Antibody substitutions at a helical site on TraD

The target was the conjugal transfer protein TraD from Alphaproteobacteria, possibly a single domain of it. The site was mostly helical and rich in arginine and lysine, with a few acidic and hydrophobic residues, and the binder was an antibody Fv. All structures here were modeled, so every effect on binding is a prediction rather than a measurement.

Target sequence: MKRRERTRQLIELGGLVAKAGLVELTDDDRAVIFGLLTSAAATLQGEDRDQALVLWRRRGKRAFGNERDG

Starting antibody: VH: QVHLVQSGAEVKKPGASVKVSCKASGYNFTRYDIHWVRQAPGQRLEWMGWIDPNSGKTRYSQKFQDRVTITRDTSASTAYMELSSLRSEDTAVYYCALEYLYDDIETLAIWGQGTMVTVSS VL: DIVMTQSPDSLAVSLGERATINCKSSQNLLNKLNGKNNLAWYQQKPGQPPKLLFYWASNRFSGVPDRFSGSGSGTDFTLTISSLQAEDVAVYYCHQDLVDPYTFGGGTKVEIK

Predicted structure:
């Protein structure tokens, strides 16, 4: 992966944190943001992985649709 | 006016492949996953897989994973399902269906008209 | 795979009478993360695609007549037609979309007695 392509991908992934409102909701507390991400990762390592992926995919697509439409 | 229009009926010999198209209209094509579901005569509906038209990401039922390929052409607002190595038991109506995520709806709410695929020697 | 079992396989009901269709899943359909039962009901008439009736077990899809109702939770679900009409002659399917592969019941054929 080229350096510019990797940088663009990382900026896009970081943009999801902002789109979710987590910067404002946590007062930009990086430890809190990382903690919630590691908690989500723990769910994906457990027995609820498959239903979490279905639900989170739908939730994310719904959120993307709201921004594009509106 | 969201709807899905599928390609016409097909007759195939065993061992051939079939590619069914599903043209979407009335919405932003990349917004919702498109699923493929088949129904053999007198049998229950059987889920085959989905495609995210935005990314091209797919998920296949394990039963079909070796033989099915789902693709899309965003410029044509069209999804495709290709099933290879056809057998007589693949004789079925093949549906595309839209995973509708509008309001509080979260399921296959919009279906194409179906495409009959007959596999016979 | 989550197995969906419907009963009865067929049902003959007089016009204006109640029809009751049961669906049982081999696993709990409640998604722990949102508290919703991932169960839908479909109606299918000959030569037509399925039509959505209910999602999340009891949520009515747009245009579905009030005589239809969906109920149940967990592993046991019911579709009820309170006063059967001629246009209700169809096969009815339950469907789970909690986890892939998404699966359908075997169907219940409803006929006029």

Numbering runs sequentially along each chain, and residues without a heavy-chain or light-chain label belong to the target. At the outset, the heavy chain lay mainly along R57, R58, K61 and R62, while the light chain covered the stretch from E47 to R58. Each variant was compared with the reference, the best design up to that point.

1. We begin with light-chain K32R and N34D. The lysine had formed salt bridges with E47 and D48 and a backbone hydrogen bond to Q51, and the asparagine had rested on L55. The variant ranked better and became the reference. The arginine kept the lysine's contacts, while the aspartate stayed on L55 and added a salt bridge to R59, which heavy-chain E106 now also reached. Pairing R59 with acids plausibly helped, though neither substitution was tested alone.

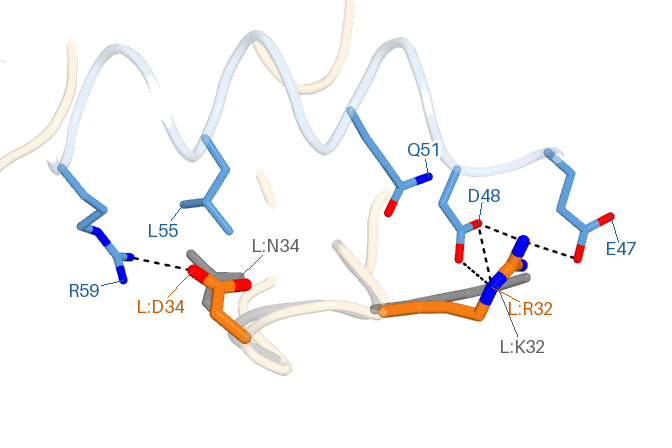
Light-chain K32R and N34D with target E47, D48, Q51, L55 and R59, with old side chains in gray, new ones in orange and target residues in blue. Here and below, any dashes link polar atoms that lie close in one sampled model; only those that persist from model to model count as bonds in the text.

2. Heavy-chain Y32K came with light-chain L98F. The tyrosine had grazed K61, and the leucine had packed against Q51. By the model, this variant was far less likely to bind. It could not be placed reliably, so its contacts were unknown. A lysine near K61 might have been repelled, or the phenylalanine might have fitted poorly.

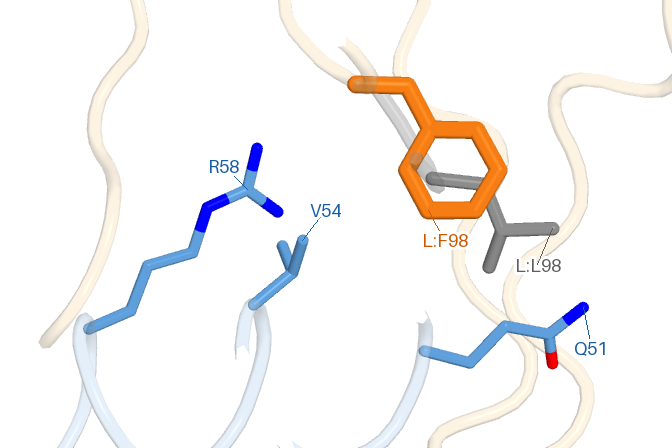
Light-chain L98F with target Q51, V54 and R58.

3. Heavy-chain D52N and light-chain R32M each removed a charge. The aspartate had paired with R57 and K61, the arginine with E47 and D48. The combination was computed to be strongly unfavorable. No dependable binding geometry emerged, perhaps because charge pairing was lost at separate parts of the site at once.

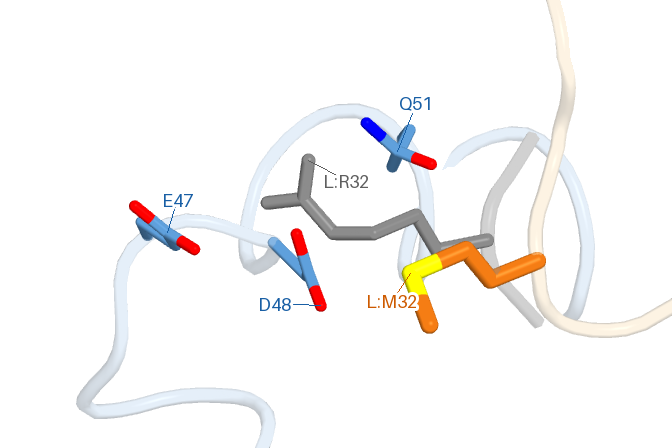
Light-chain R32M, laid onto the earlier design's pose, with target E47, D48 and Q51.

4. Next came heavy-chain I105V and light-chain L33Y. The isoleucine had hydrogen-bonded to R62 through its backbone, and the leucine had nestled against A52, L55 and W56. This variant ranked worse. The valine kept the backbone bond, but the tyrosine lay against T43 and D48, hydrogen-bonding to the latter, and some heavy-chain packing disappeared. Leaving the hydrophobic patch probably cost more than the new bond returned.

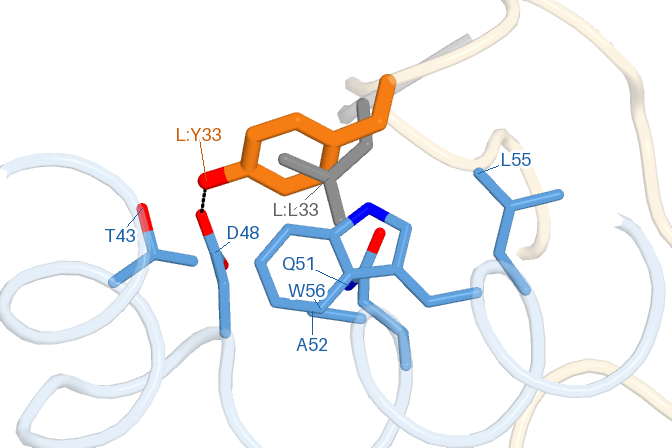
Light-chain L33Y with target T43, D48, Q51, A52, L55 and W56.

5. Light-chain G35R and D100L replaced residues that had no consistent contact with the target. The pair was computed to be favorable and was carried forward as the new reference. The arginine still made no lasting contact, and the leucine only brushed V54. Elsewhere, light-chain N38 gained a hydrogen bond to R58 and heavy-chain T30 a backbone bond to K61. The benefit may have been indirect, through loop shape.

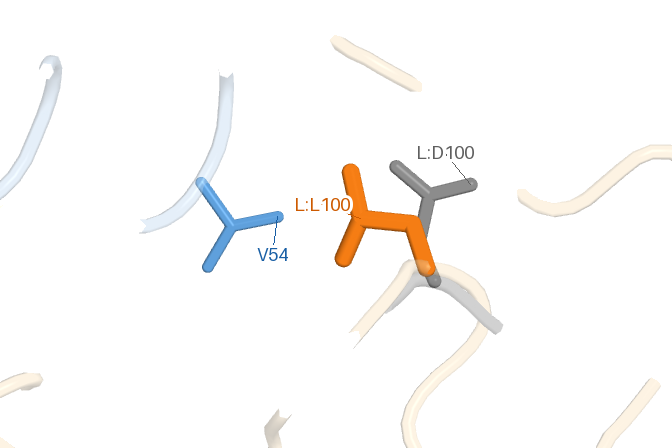
Light-chain D100L with target V54.

6. Heavy-chain P53K and E99Y changed a proline at the edge of K61 and a glutamate salt-bridged to R58. The result ranked far worse. The tyrosine packed against R58 and hydrogen-bonded to it, the lysine found no stable partner, and several heavy-chain contacts with K61 vanished. Losing an acid and adding a base likely suited this positive surface poorly, and removing the proline may have altered the loop.

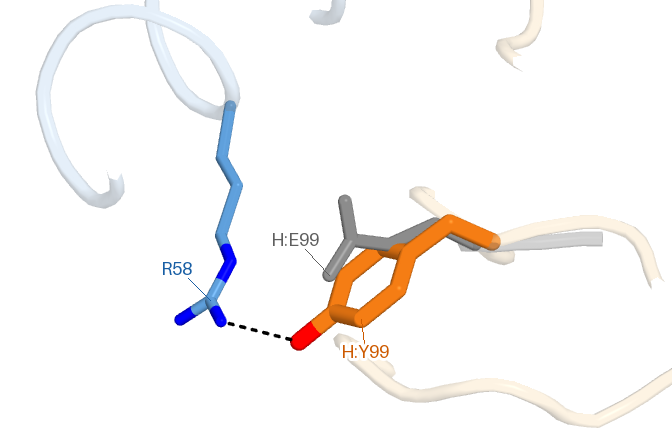
Heavy-chain E99Y with target R58.

7. Heavy-chain N54K was paired with light-chain R32E. The asparagine had skimmed K61, and the arginine had engaged E47, D48 and Q51. The model made this variant less likely to bind. The lysine lay loosely by K61 and F64, and the glutamate retained only the backbone bond to Q51. Each substitution put like charges near one another, a plausible penalty.

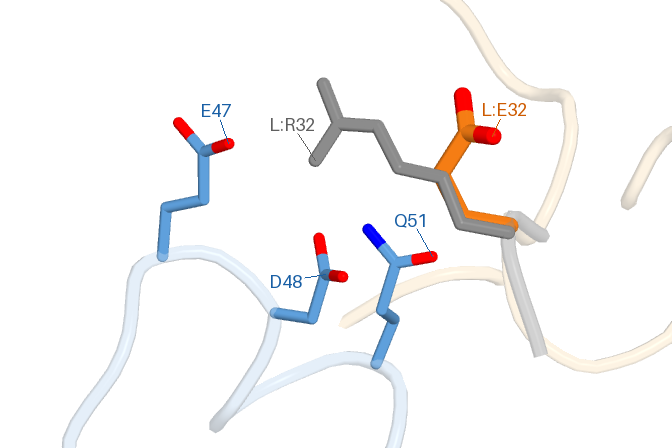
Light-chain R32E with target E47, D48 and Q51.

8. Heavy-chain D52N returned, this time with light-chain L30D. The aspartate had packed and paired with R57 and K61, whereas the leucine had only glanced off Q51. The variant was computed to be unfavorable. The asparagine kept just a hydrogen bond to K61, heavy-chain D33 lost its salt bridge to R57, and the new aspartate remained peripheral. A neutral amide seemed a poor stand-in for the acid.

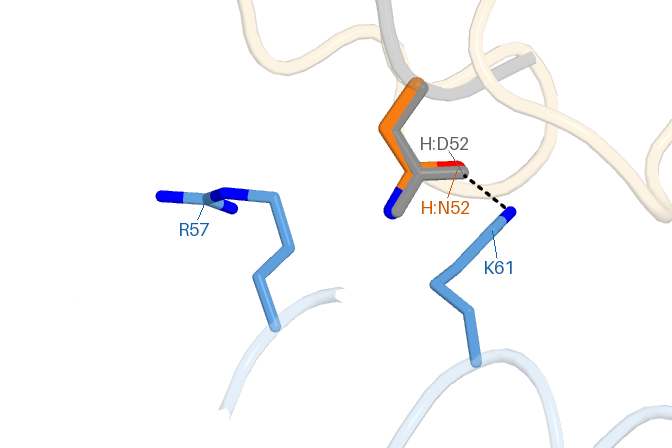
Heavy-chain D52N with target R57 and K61.

9. Heavy-chain D52W and light-chain D97W replaced aspartates, the first paired with R57 and K61, the second with R58. This design ranked worse. The heavy-chain tryptophan packed against K61 and F64, while the light-chain one hardly reached V54 and R58. Heavy-chain E99 switched from R58 to K61, and heavy-chain E106 picked up R58. Neither aromatic packing nor this reshuffling appeared to repay the lost charges.

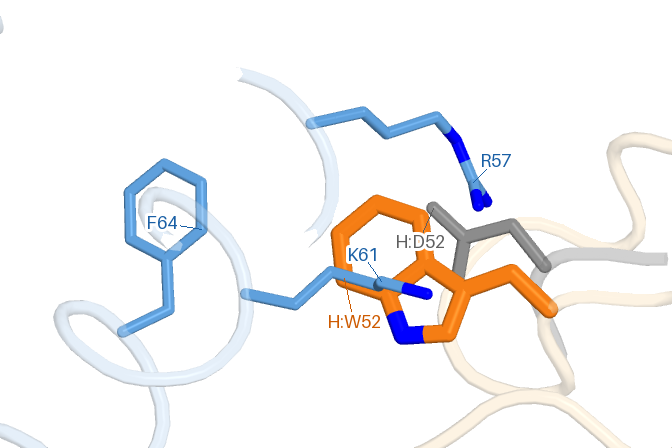
Heavy-chain D52W with target R57, K61 and F64.

10. Heavy-chain D104Q, at a residue on the fringe of R62, accompanied light-chain L98F, at the leucine against Q51. Binding was less likely, by the model. Both new residues kept the same neighbors, and light-chain R32 stopped packing on D48. These small shifts did not clearly explain the result.

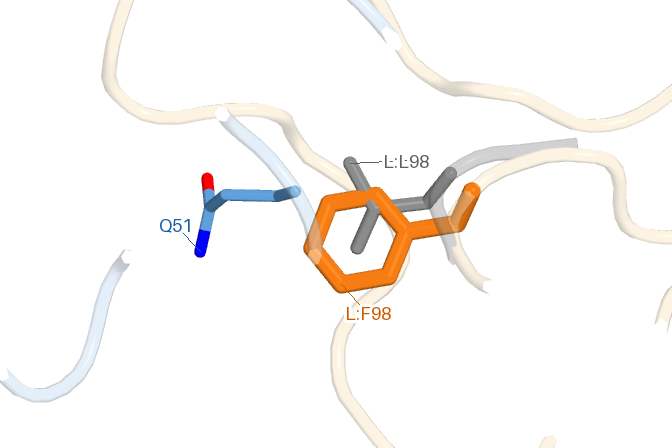
Light-chain L98F with target Q51.

11. Heavy-chain D33N and N54Y altered an aspartate that bridged R57 and K61 and an asparagine in slight contact with K61. The variant ranked about the same, and the reference stayed. The salt bridges from this aspartate were gone, as was the hold of heavy-chain D52 on R57, but the tyrosine packed against R68. Either that packing offset the losses, or those bridges contributed little.

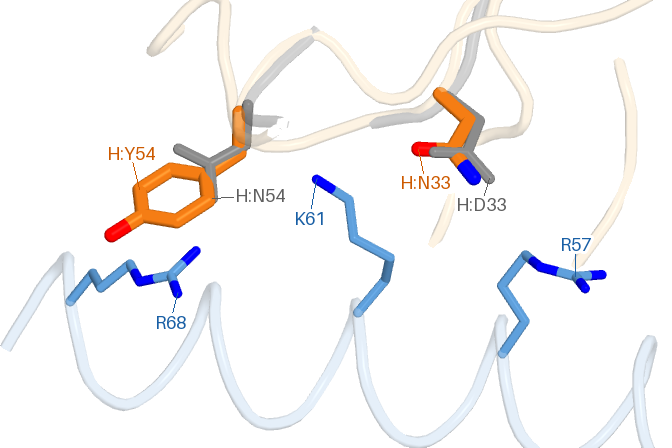
Heavy-chain D33N and N54Y with target R57, K61 and R68.

12. Heavy-chain I105V reappeared beside light-chain L100G. The isoleucine's backbone had bonded to R62, and the leucine had brushed V54. Together they were computed to be unfavorable. The valine again preserved its bond, but the glycine left V54, and light-chain Y102 lost a hydrogen bond to R58. Glycine may have loosened the loop, although the valine could have shared the cost.

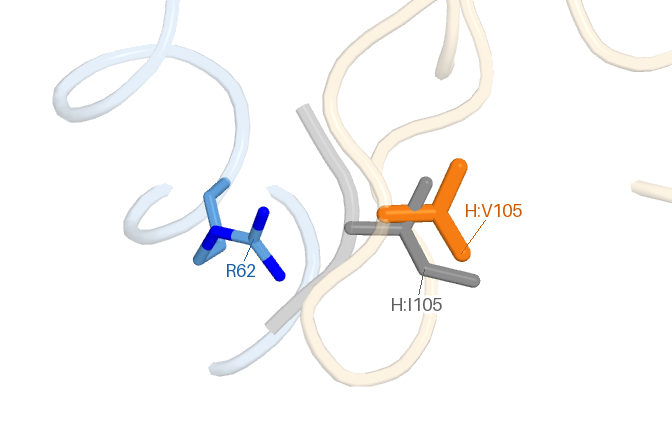
Heavy-chain I105V with target R62.

13. Heavy-chain E106D and light-chain V99S both made side chains smaller. The glutamate had lain across R58, R59 and R62, pairing with the latter two, and the valine had covered D50 and Q51. The variant ranked worse. The aspartate kept R58 and R62 but lost R59, as did light-chain D34, and the serine packed only on D50. Reach probably mattered here as well as charge.

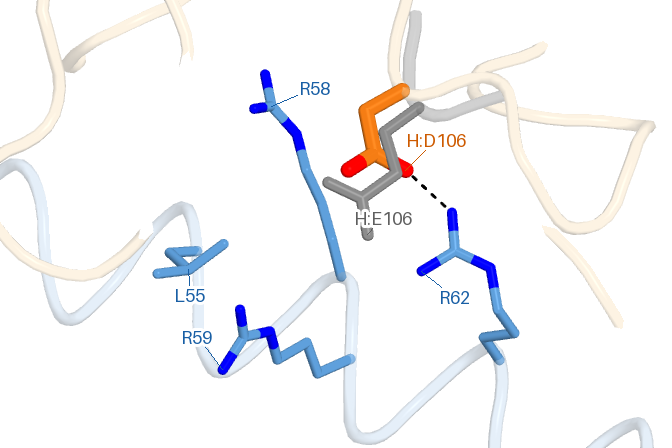
Heavy-chain E106D with target L55, R58, R59 and R62.

14. Heavy-chain Y32D was combined with light-chain R32N. The tyrosine had grazed K61, and the arginine had paired with E47 and D48. The computed effect was roughly neutral, leaving the reference in place. The asparagine hydrogen-bonded to D48 and kept the backbone bond to Q51, the aspartate stayed marginal, and heavy-chain D104 gained a salt bridge to R62. A neutral hydrogen-bond donor apparently could replace the arginine, at least in this pairing.

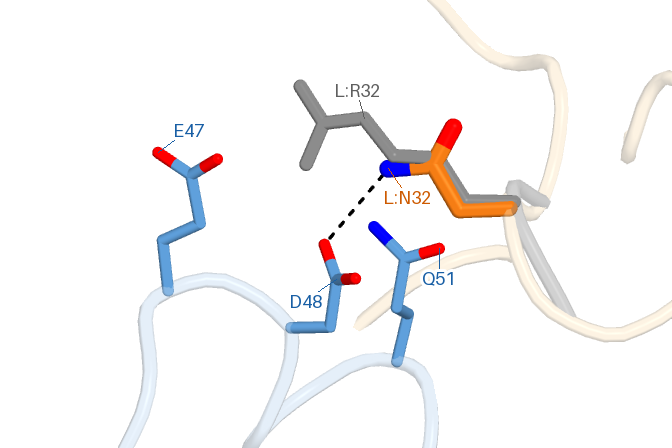
Light-chain R32N with target E47, D48 and Q51.

15. Heavy-chain K57L changed a lysine at the margin of target R57, and light-chain L33K changed the leucine on A52, L55 and W56. The model rated this variant much less likely to bind. It gave no trustworthy arrangement to inspect, but putting a charge on the hydrophobic patch was a reasonable suspect.

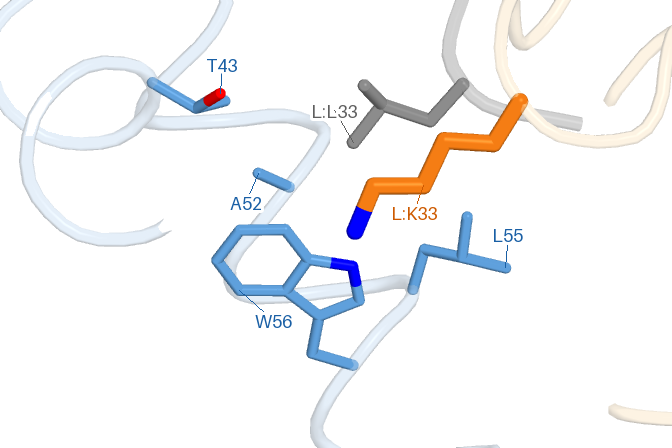
Light-chain L33K, laid onto the earlier design's pose, with target T43, A52, L55 and W56.

16. Heavy-chain K57E reversed the charge near target R57, while light-chain R32Y replaced the partner of E47 and D48. The pair ranked worse. The glutamate formed a salt bridge to R57, but the tyrosine offered D48 only packing, keeping the backbone bond to Q51. Heavy-chain contacts with R58, K61 and R62 also slipped, and these losses together may have outweighed the new bridge.

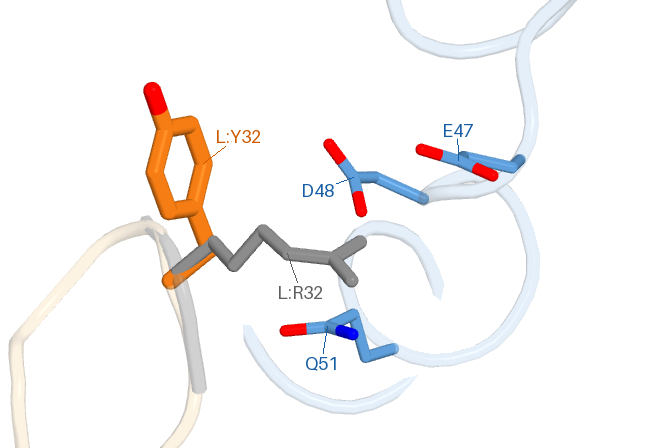
Light-chain R32Y with target E47, D48 and Q51.

The best design overall was variant 5, carrying light-chain K32R, N34D, G35R and D100L. It ranked far better than the start, and its predicted interface was moderately confident.

Final antibody: VH: QVHLVQSGAEVKKPGASVKVSCKASGYNFTRYDIHWVRQAPGQRLEWMGWIDPNSGKTRYSQKFQDRVTITRDTSASTAYMELSSLRSEDTAVYYCALEYLYDDIETLAIWGQGTMVTVSS VL: DIVMTQSPDSLAVSLGERATINCKSSQNLLNRLDRKNNLAWYQQKPGQPPKLLFYWASNRFSGVPDRFSGSGSGTDFTLTISSLQAEDVAVYYCHQDLVLPYTFGGGTKVEIK

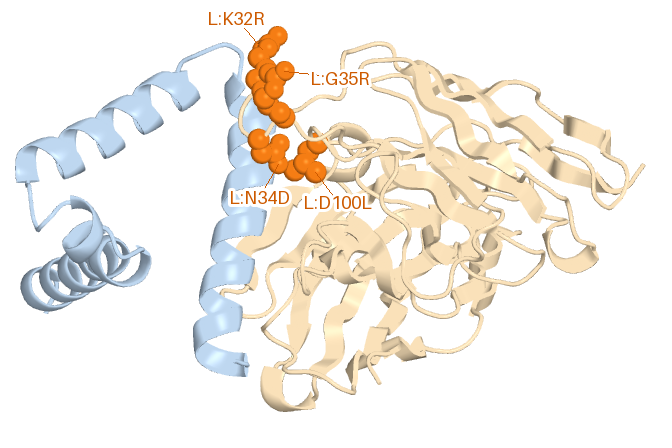
The final complex, with the target in pale blue, the binder in pale orange and side chains that differ from the start as orange spheres.

So what did this target want? Substitutions always came in pairs, which left single-position lessons as inferences. The predictions favored acids facing the basic stretch: heavy-chain D52 at R57 and K61, heavy-chain E99 and light-chain D97 at R58, and light-chain D34 with the long heavy-chain E106 at R59. Heavy-chain D33 appeared more replaceable. They also favored leucine at light-chain 33 on the A52, L55 and W56 patch, and arginine, or perhaps asparagine, at light-chain 32 facing D48. Modest hydrophobic side chains suited light-chain 98 to 100.

The predictions disfavored adding lysine near K61, putting an acid opposite E47 and D48, trading the central acids for aromatic rings, and placing a charged or bulky polar side chain on the hydrophobic patch.